A binder at this site on glutaredoxin has to cover hydrophobic side chains that lie among threonines, charged residues and exposed loop backbone. The difficulty is to bury the greasy parts without leaving their polar neighbours short of partners.

The target sequence: MTQNDVMIYSLSTCSHCKSTKRLLNECSVAYDFVDVDLTTGDERKAILDDIKKINPNCTFPTIKINDRVIVGYKEQEIREALGIS

The starting antibody Fv: VH: DVQLQESGPSLVKPSQTLSLTCSVTGDSSSDWFWSWIRKFPGNRLEYMGYVLVGGYQYYNPSLKSRISITRDTSKNQYYLDLNSVTTEDTATYYCANLDLEYWGQGTLVTVSA VL: DIVLTQSPATLSVTPGNSVSLSCRASQSIGTKLHWYQQKSHESPRLLIKYTSTLESGIPSRFRGRGRGTRFRLSINSVETEDFGMYFCQQSLRIPFTFGGGTKLEIK

Computed backbone of the complex, before any changes:
């Protein structure tokens, strides 16, 4: 069974980022995340560069599900990308 | 090198809005977060919040109903508005990057009738 | 919020002697503790990041140590330019918080 590759670029202070994590937890979906505001130095710079390539507007959350990018907490789009209802 | 400079009025009357500008010069392309911090007369420092170049804003809960931090990325300027000030808001106000590595010179704002 | 408590509030020292300043956190912050110096009419200056890493241009007489909830800043052979305020700051959680400061003054 193929597992989705899920990455959440988030801020520790962001409520929509927390809502995204909550949705995935409730649906038992495995995901990785990073709280960009709690990273520093070269690590933060690299992460921001990666985000800029897929979301030039610099907004959070930025969610990557396999090859699909969803900007913001969009529950129906997230469910569709994961193949769940 | 990145340089920051605060500007705005040095005297504000109670109940008015304190409005300050942070002007950022130099190579700031790797800094996405810009912070405001204030230092009270008794040497207490308070982190006020930040704005992200993408527009996201974080405000310290101690200030959340009174504070607004905004930006104009075309001018590379970041703004602090603090509403309904009292004499307890008398402080030196600084802008800085998120990691608090480089700070502006600071501007003293006195709230007095 | 994470509370940082600095002690002593004032430390009087004759130049050439060594001092140690304390910062205590209300909960563990790992090594995410930073030290600043502020002289009269100047901005805070970052001295040490992540407990023990000296910022570029800071003299080696400054040294930091600690972990968890207890941190110290040492200044070996204090020089006249070292007098001023010293603050600790935590970066584990936002909002960032600062200690109340230690004033280092001439004895």
């Amino acid at each position: 069974m193929t597992q989705n590759d899920v990455m959440i670029y988030s801020l520790s202070t962001c409520s929509h980022c927390k809502s995204t994590k909550r949705l995935l937890n409730e649906c038992s979906v495995a995901y990785d995340f990073v709280d960009v505001d709690l990273t520093t130095g070269d690590e933060r710079k690299a992460i921001l560069d990666d985000i800029k390539k897929i979301n030039p507007n610099c907004t959070f959350p930025t969610i990557k599900i396999n090859d699909r990018v969803i900007v913001g907490y969009k529950e129906q789009e997230i469910r569709e990308a994961l193949g769940i209802s | 090198d990145v340089q920051l400079q605060e500007s705005g009025p040095s005297l504000v009357k109670p109940s008015q809005t304190l409005s300050l500008t942070c002007s950022v010069t130099g190579d700031s392309s790797s800094d996405w977060f810009w912070s405001w911090i204030r230092k009270f007369p008794g040497n207490r420092l308070e982190y006020m919040g930040y704005v992200l170049v993408g527009g996201y804003q974080y405000y310290n809960p101690s200030l959340k109903s009174r504070i607004s931090i905004t930006r104009d990325t075309s001018k590379n300027q970041y703004y602090l508005d603090l509403n309904s000030v009292t004499t307890e808001d008398t402080a030196t106000y600084y802008c800085a990057n998120l990691d608090l590595e480089y700070w502006g010179q600071g501007t003293l704002v006195t709230v007095s009738a | 919020d994470i509370v940082l408590t600095q002690s002593p509030a004032t430390l009087s020292v004759t130049p050439g002697n060594s001092v140690s300043l304390s910062c205590r956190a209300s909960q563990s912050i790992g090594t995410k503790l930073h030290w600043y110096q502020q002289k009269s009419h100047e901005s805070p200056r970052l001295l040490i990041k992540y407990t023990s890493t000296l910022e570029s241009g800071i003299p080696s007489r400054f040294r930091g140590r600690g972990r968890g909830t207890r941190f110290r800043l040492s200044i070996n052979s204090v020089e006249t330019e070292d007098f001023g305020m010293y603050f600790c700051q935590q970066s584990l959680r936002i909002p960032f918080t600062f200690g109340g400061g230690t004033k280092l003054e001439i004895k």

Every effect described rests on a computed assessment of a predicted structure, and neither structures nor outcomes are measured. Numbering runs sequentially along each chain and follows no antibody scheme. Binder residues are marked heavy or light, and all others belong to the target.

The first variant has phenylalanine in place of heavy Tyr56 and asparagine in place of heavy Asp99. The tyrosine, in CDR-H2, lies against Leu11, Thr13 and Cys14 and hydrogen bonds to the latter two. The aspartate, in CDR-H3, touches Thr40 and forms a salt bridge with Arg44. Predicted binding is weaker than for the starting design. Phenylalanine keeps only the packing with Leu11 and Cys14, while asparagine trades the salt bridge for hydrogen bonds to Thr40 and Arg44. Either swap could be responsible.

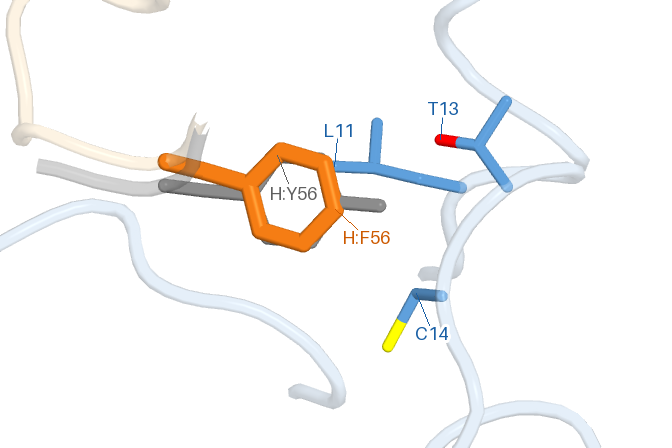
Phenylalanine (orange) in place of heavy Tyr56 (gray), with target Leu11, Thr13 and Cys14 in blue. Dashes in these pictures mark polar contacts in a single prediction; the text goes by what most predictions agree on, which may be fewer bonds.

Next come leucine in place of heavy Phe33 and tryptophan in place of light Lys32. The CDR-H1 phenylalanine sits among Leu11, Val36, Asp37 and Arg44, whereas the CDR-L1 lysine only grazes Leu38. This variant is expected to be a far weaker binder. Its position on the target is too uncertain to read contacts from, so the lost ring and the added bulk both remain possible causes.

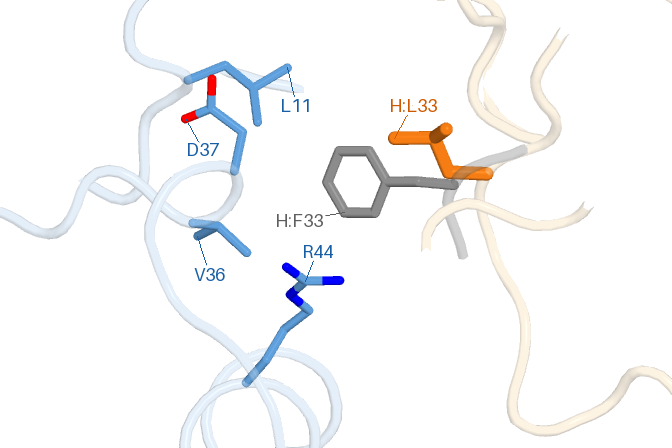
Leucine in place of heavy Phe33, with target Leu11, Val36, Asp37 and Arg44.

Methionine in place of heavy Tyr56 changes only the residue facing Leu11, Thr13 and Cys14. Predicted binding is about the same, and the starting design remains the running best. Methionine makes none of the tyrosine's hydrogen bonds, but it keeps Leu11 and reaches Thr59 and Phe60. New hydrophobic contact may offset the loss.

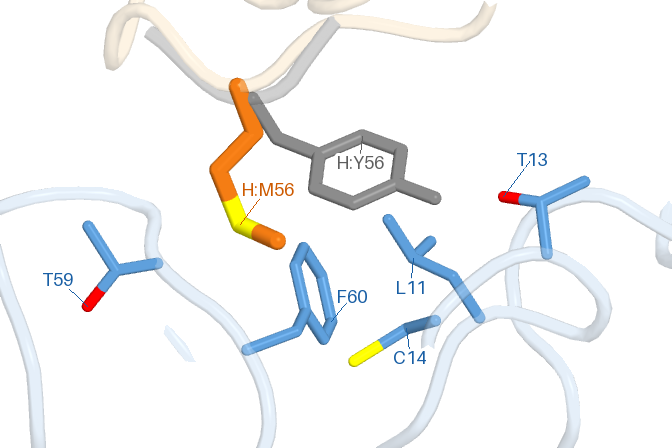
Methionine in place of heavy Tyr56, with target Leu11, Thr13, Cys14, Thr59 and Phe60.

Another variant puts arginine in place of heavy Tyr50, a CDR-H2 residue hydrogen bonded to Thr13. Predicted binding is much weaker, and no reliable arrangement of the complex emerges. A long, charged side chain may fit poorly in the ring's space, though there are no contacts to confirm this.

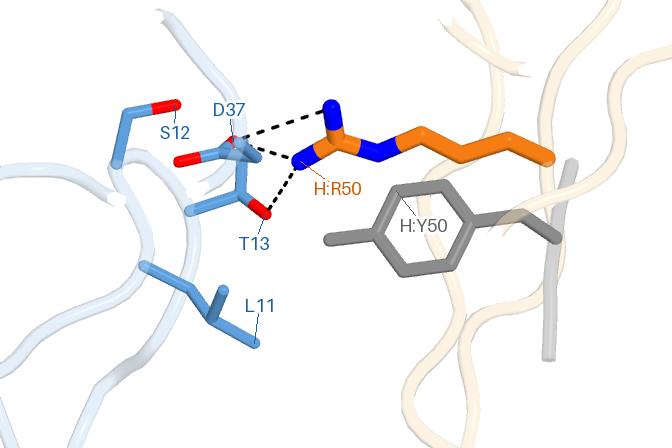
Arginine in place of heavy Tyr50, with target Leu11, Ser12, Thr13 and Asp37.

In CDR-L2, phenylalanine goes in place of light Tyr50, which rests against Thr40 and hydrogen bonds to it. The result is expected to be a stronger binder and becomes the running best. The ring still meets Thr40, now without the hydrogen bond. The contacts do not explain the gain, but perhaps the hydroxyl costs more to strip of water than its bond repays.

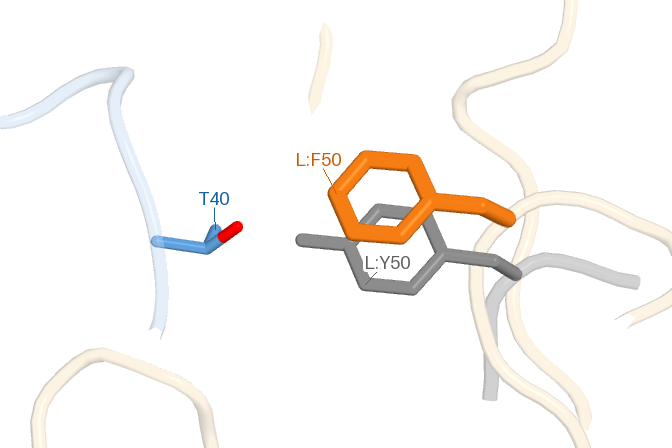
Phenylalanine in place of light Tyr50, with target Thr40.

Glutamate in place of heavy Tyr58 removes a CDR-H2 ring that leans on Thr13. Predicted binding is weaker. Glutamate touches Thr13 and hydrogen bonds to it, and heavy Trp32 picks up Ile51 and Phe60. However, heavy Tyr50 loses its bond to Thr13, and light Ile94 parts from Leu38. The charge seems to unsettle the surrounding interface.

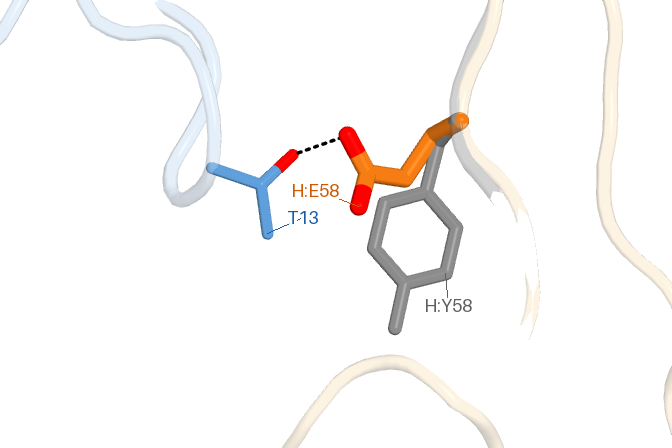
Glutamate in place of heavy Tyr58, with target Thr13.

Also in CDR-H2, phenylalanine is tried in place of heavy Leu52, which contacts Phe60. Predicted binding is stronger, and the swap is carried forward. The ring spans Leu48, Cys58 and Phe60, probably filling this hydrophobic patch more completely. Elsewhere, heavy Tyr50 gains packing and a hydrogen bond with Asp37, while heavy Ser30 leaves Lys45 and light Phe50 leaves Thr40.

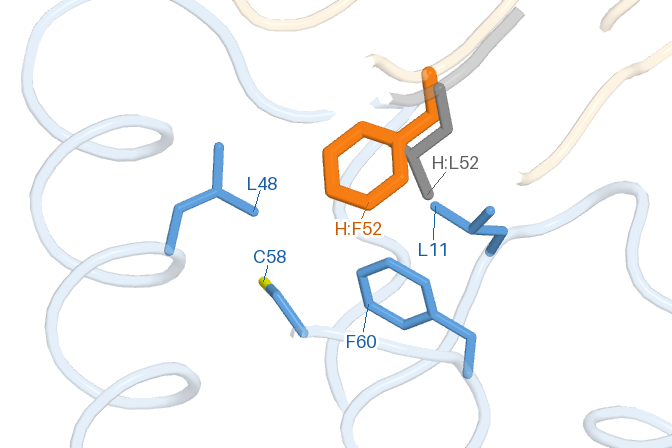
Phenylalanine in place of heavy Leu52, with target Leu11, Leu48, Cys58 and Phe60.

The following variant pairs asparagine in place of heavy Gly54 with glutamine in place of light Arg93. The CDR-H2 glycine just brushes Asn57 and Thr59, and the CDR-L3 arginine has no lasting contact with the target. Expected to be a stronger binder, this variant becomes the running best. Asparagine hydrogen bonds to the backbone of Asn57 and Cys58, glutamine skims Leu38, and light Phe50 returns to Thr40. The backbone bonds are a plausible contributor, but so is removing a positive charge, and the two swaps cannot be separated.

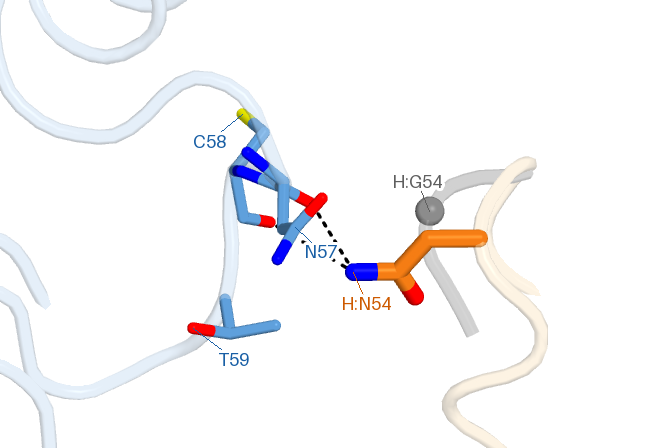
Asparagine in place of heavy Gly54, with target Asn57, Cys58 and Thr59.

Phenylalanine in place of heavy Tyr58 takes the hydroxyl off the ring beside Thr13. There is little change in predicted binding, so tyrosine stays. The Thr13 contact survives, and together with the glutamate result this suggests that the ring matters more than its hydroxyl.

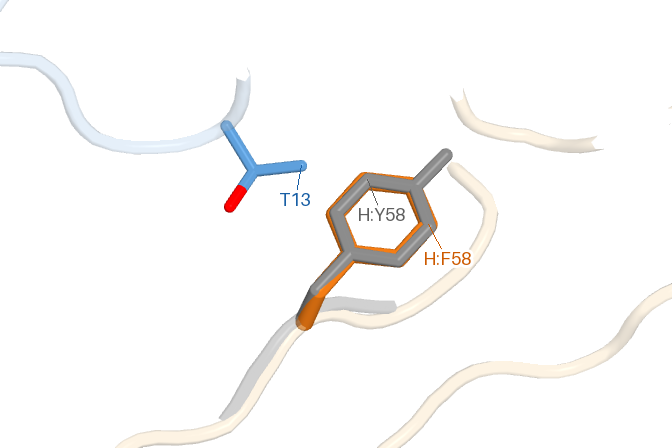
Phenylalanine in place of heavy Tyr58, with target Thr13.

Glutamine then goes in place of heavy Tyr56, which at this stage lies against Leu11 and Cys14 and hydrogen bonds to Thr13 and Cys14. A weaker binder is expected. Glutamine turns to Phe60, touching it and bonding to its backbone, while backbone bonds from heavy Asn54 to Asn57 and from heavy Asp99 to Gly41 disappear. Unlike methionine, glutamine gives up Leu11, so it may offer too little hydrophobic contact to make up for the tyrosine.

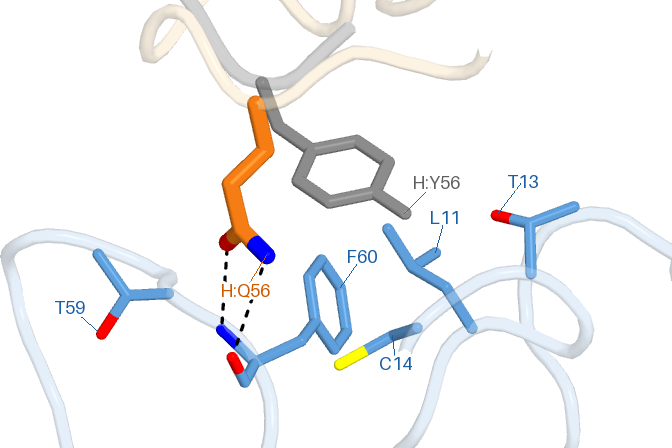
Glutamine in place of heavy Tyr56, with target Leu11, Thr13, Cys14, Thr59 and Phe60.

Leucine in place of heavy Phe52 comes together with serine in place of heavy Asn54. The ring covers Leu48, Cys58 and Phe60, and the amide bonds to the backbone of Asn57 and Cys58. Predicted binding is weaker. Leucine reaches only Phe60 and serine hardly meets the loop, although heavy Ser30 regains Lys45 and heavy Trp32 regains Cys58. This agrees with the earlier preference for a ring at heavy position 52, but leaves the serine's share unknown.

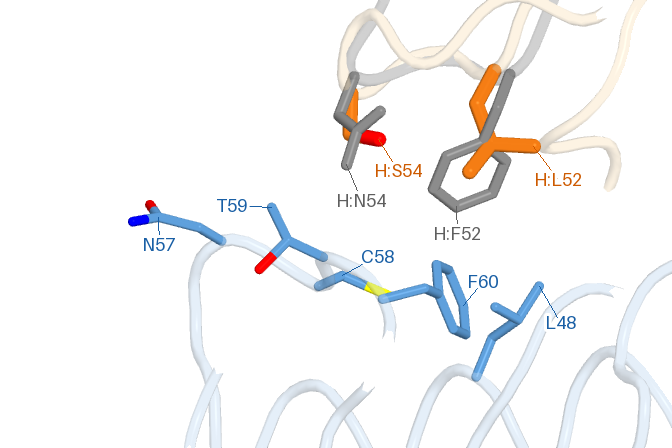
Leucine in place of heavy Phe52 and serine in place of heavy Asn54, with target Leu48, Asn57, Cys58, Thr59 and Phe60.

In CDR-H1, phenylalanine in place of heavy Trp32 shrinks a side chain lying along Leu48 and Lys52. Predicted binding holds about level, and the running best is unchanged. The smaller ring keeps Leu48 and exchanges Lys52 for Lys45, which suggests that this helix does not need the full bulk of tryptophan.

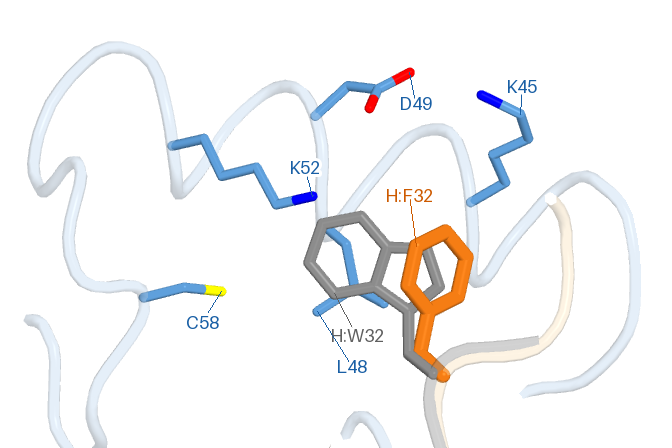
Phenylalanine in place of heavy Trp32, with target Lys45, Leu48, Asp49, Lys52 and Cys58.

Tyrosine in place of heavy Phe52 adds a hydroxyl to the ring facing Leu48, Cys58 and Phe60. The variant is expected to bind about as well and is not kept. Tyrosine holds Phe60 and bonds to the Cys58 backbone, and heavy Trp32 reaches Cys58, but heavy Asn54 loses its backbone bonds. The gains and losses appear to cancel.

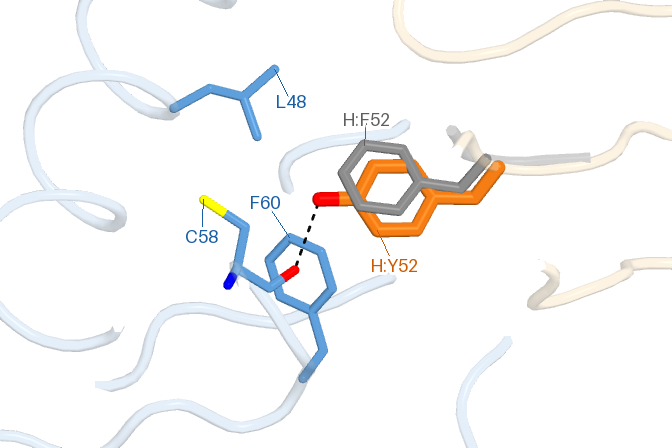
Tyrosine in place of heavy Phe52, with target Leu48, Cys58 and Phe60.

A further variant has histidine in place of heavy Tyr50 and phenylalanine in place of heavy Leu98. The tyrosine touches and hydrogen bonds to Thr13 and Asp37, and the CDR-H3 leucine sits against Asp37 and Arg44. Predicted binding is far weaker. Histidine finds no stable partner on the target, phenylalanine keeps the leucine's partners, and heavy Phe33 loses Val36. Given the arginine result, losing the tyrosine is a likely cause, though crowding by the new phenylalanine may contribute.

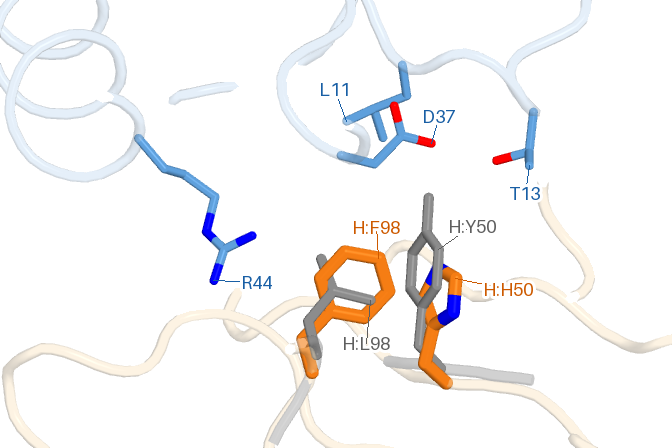
Phenylalanine in place of heavy Leu98 and histidine in place of heavy Tyr50, with target Leu11, Thr13, Asp37 and Arg44.

Glutamate in place of heavy Trp32 puts an acid where the indole meets Leu48 and Lys52. Predicted binding is stronger, making this the running best. Glutamate retains contact with Leu48 and forms a salt bridge with Lys52, while heavy Phe33 loses Asp37. Since a smaller ring here makes little difference, the charge pairing is the likely benefit.

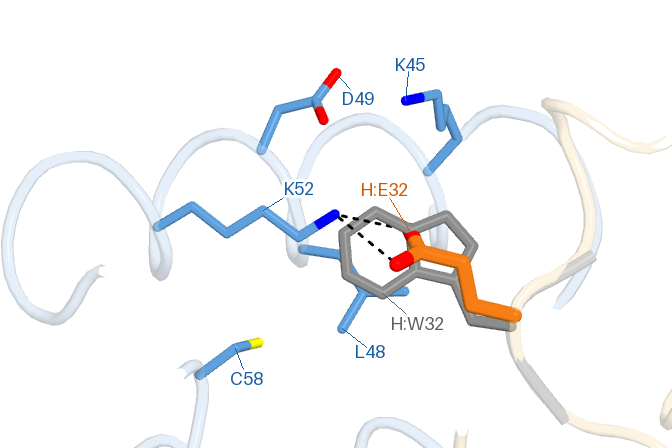
Glutamate in place of heavy Trp32, with target Lys45, Leu48, Asp49, Lys52 and Cys58.

The best design overall carries heavy Glu32, Phe52 and Asn54 with light Phe50 and Gln93, and is expected to be a far stronger binder than the start. Its interface is modelled with confidence.

Its sequence: VH: DVQLQESGPSLVKPSQTLSLTCSVTGDSSSDEFWSWIRKFPGNRLEYMGYVFVNGYQYYNPSLKSRISITRDTSKNQYYLDLNSVTTEDTATYYCANLDLEYWGQGTLVTVSA VL: DIVLTQSPATLSVTPGNSVSLSCRASQSIGTKLHWYQQKSHESPRLLIKFTSTLESGIPSRFRGRGRGTRFRLSINSVETEDFGMYFCQQSLQIPFTFGGGTKLEIK

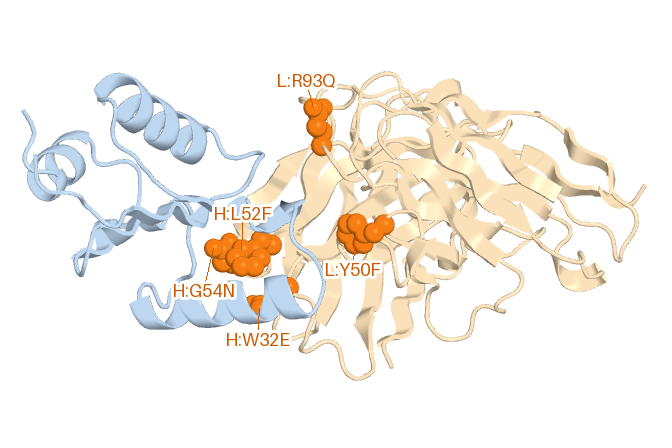
The final complex, with the target pale blue, the binder pale orange and the side chains that differ from the start as orange spheres.

For this target, the predictions favor an interface carried mainly by the heavy chain. They prefer an aromatic ring at heavy position 52 against Phe60, an acid at heavy 32 opposite Lys52, and phenylalanine over tyrosine at light 50 beside Thr40. Heavy Asn54 complements the backbone of Asn57 and Cys58, though its benefit is seen only alongside light Gln93.

They also favor keeping heavy Tyr50 against Thr13 and Asp37, a ring at heavy 58, and tyrosine or methionine at heavy 56 against Leu11. Heavy Phe33, Leu98 and Asp99 surround Arg44 and seem worth keeping, although the evidence comes only from paired swaps. The choices to avoid are arginine at heavy 50, glutamate at heavy 58 and glutamine at heavy 56, each of which replaces a ring beside Thr13 with a flexible charged or polar side chain.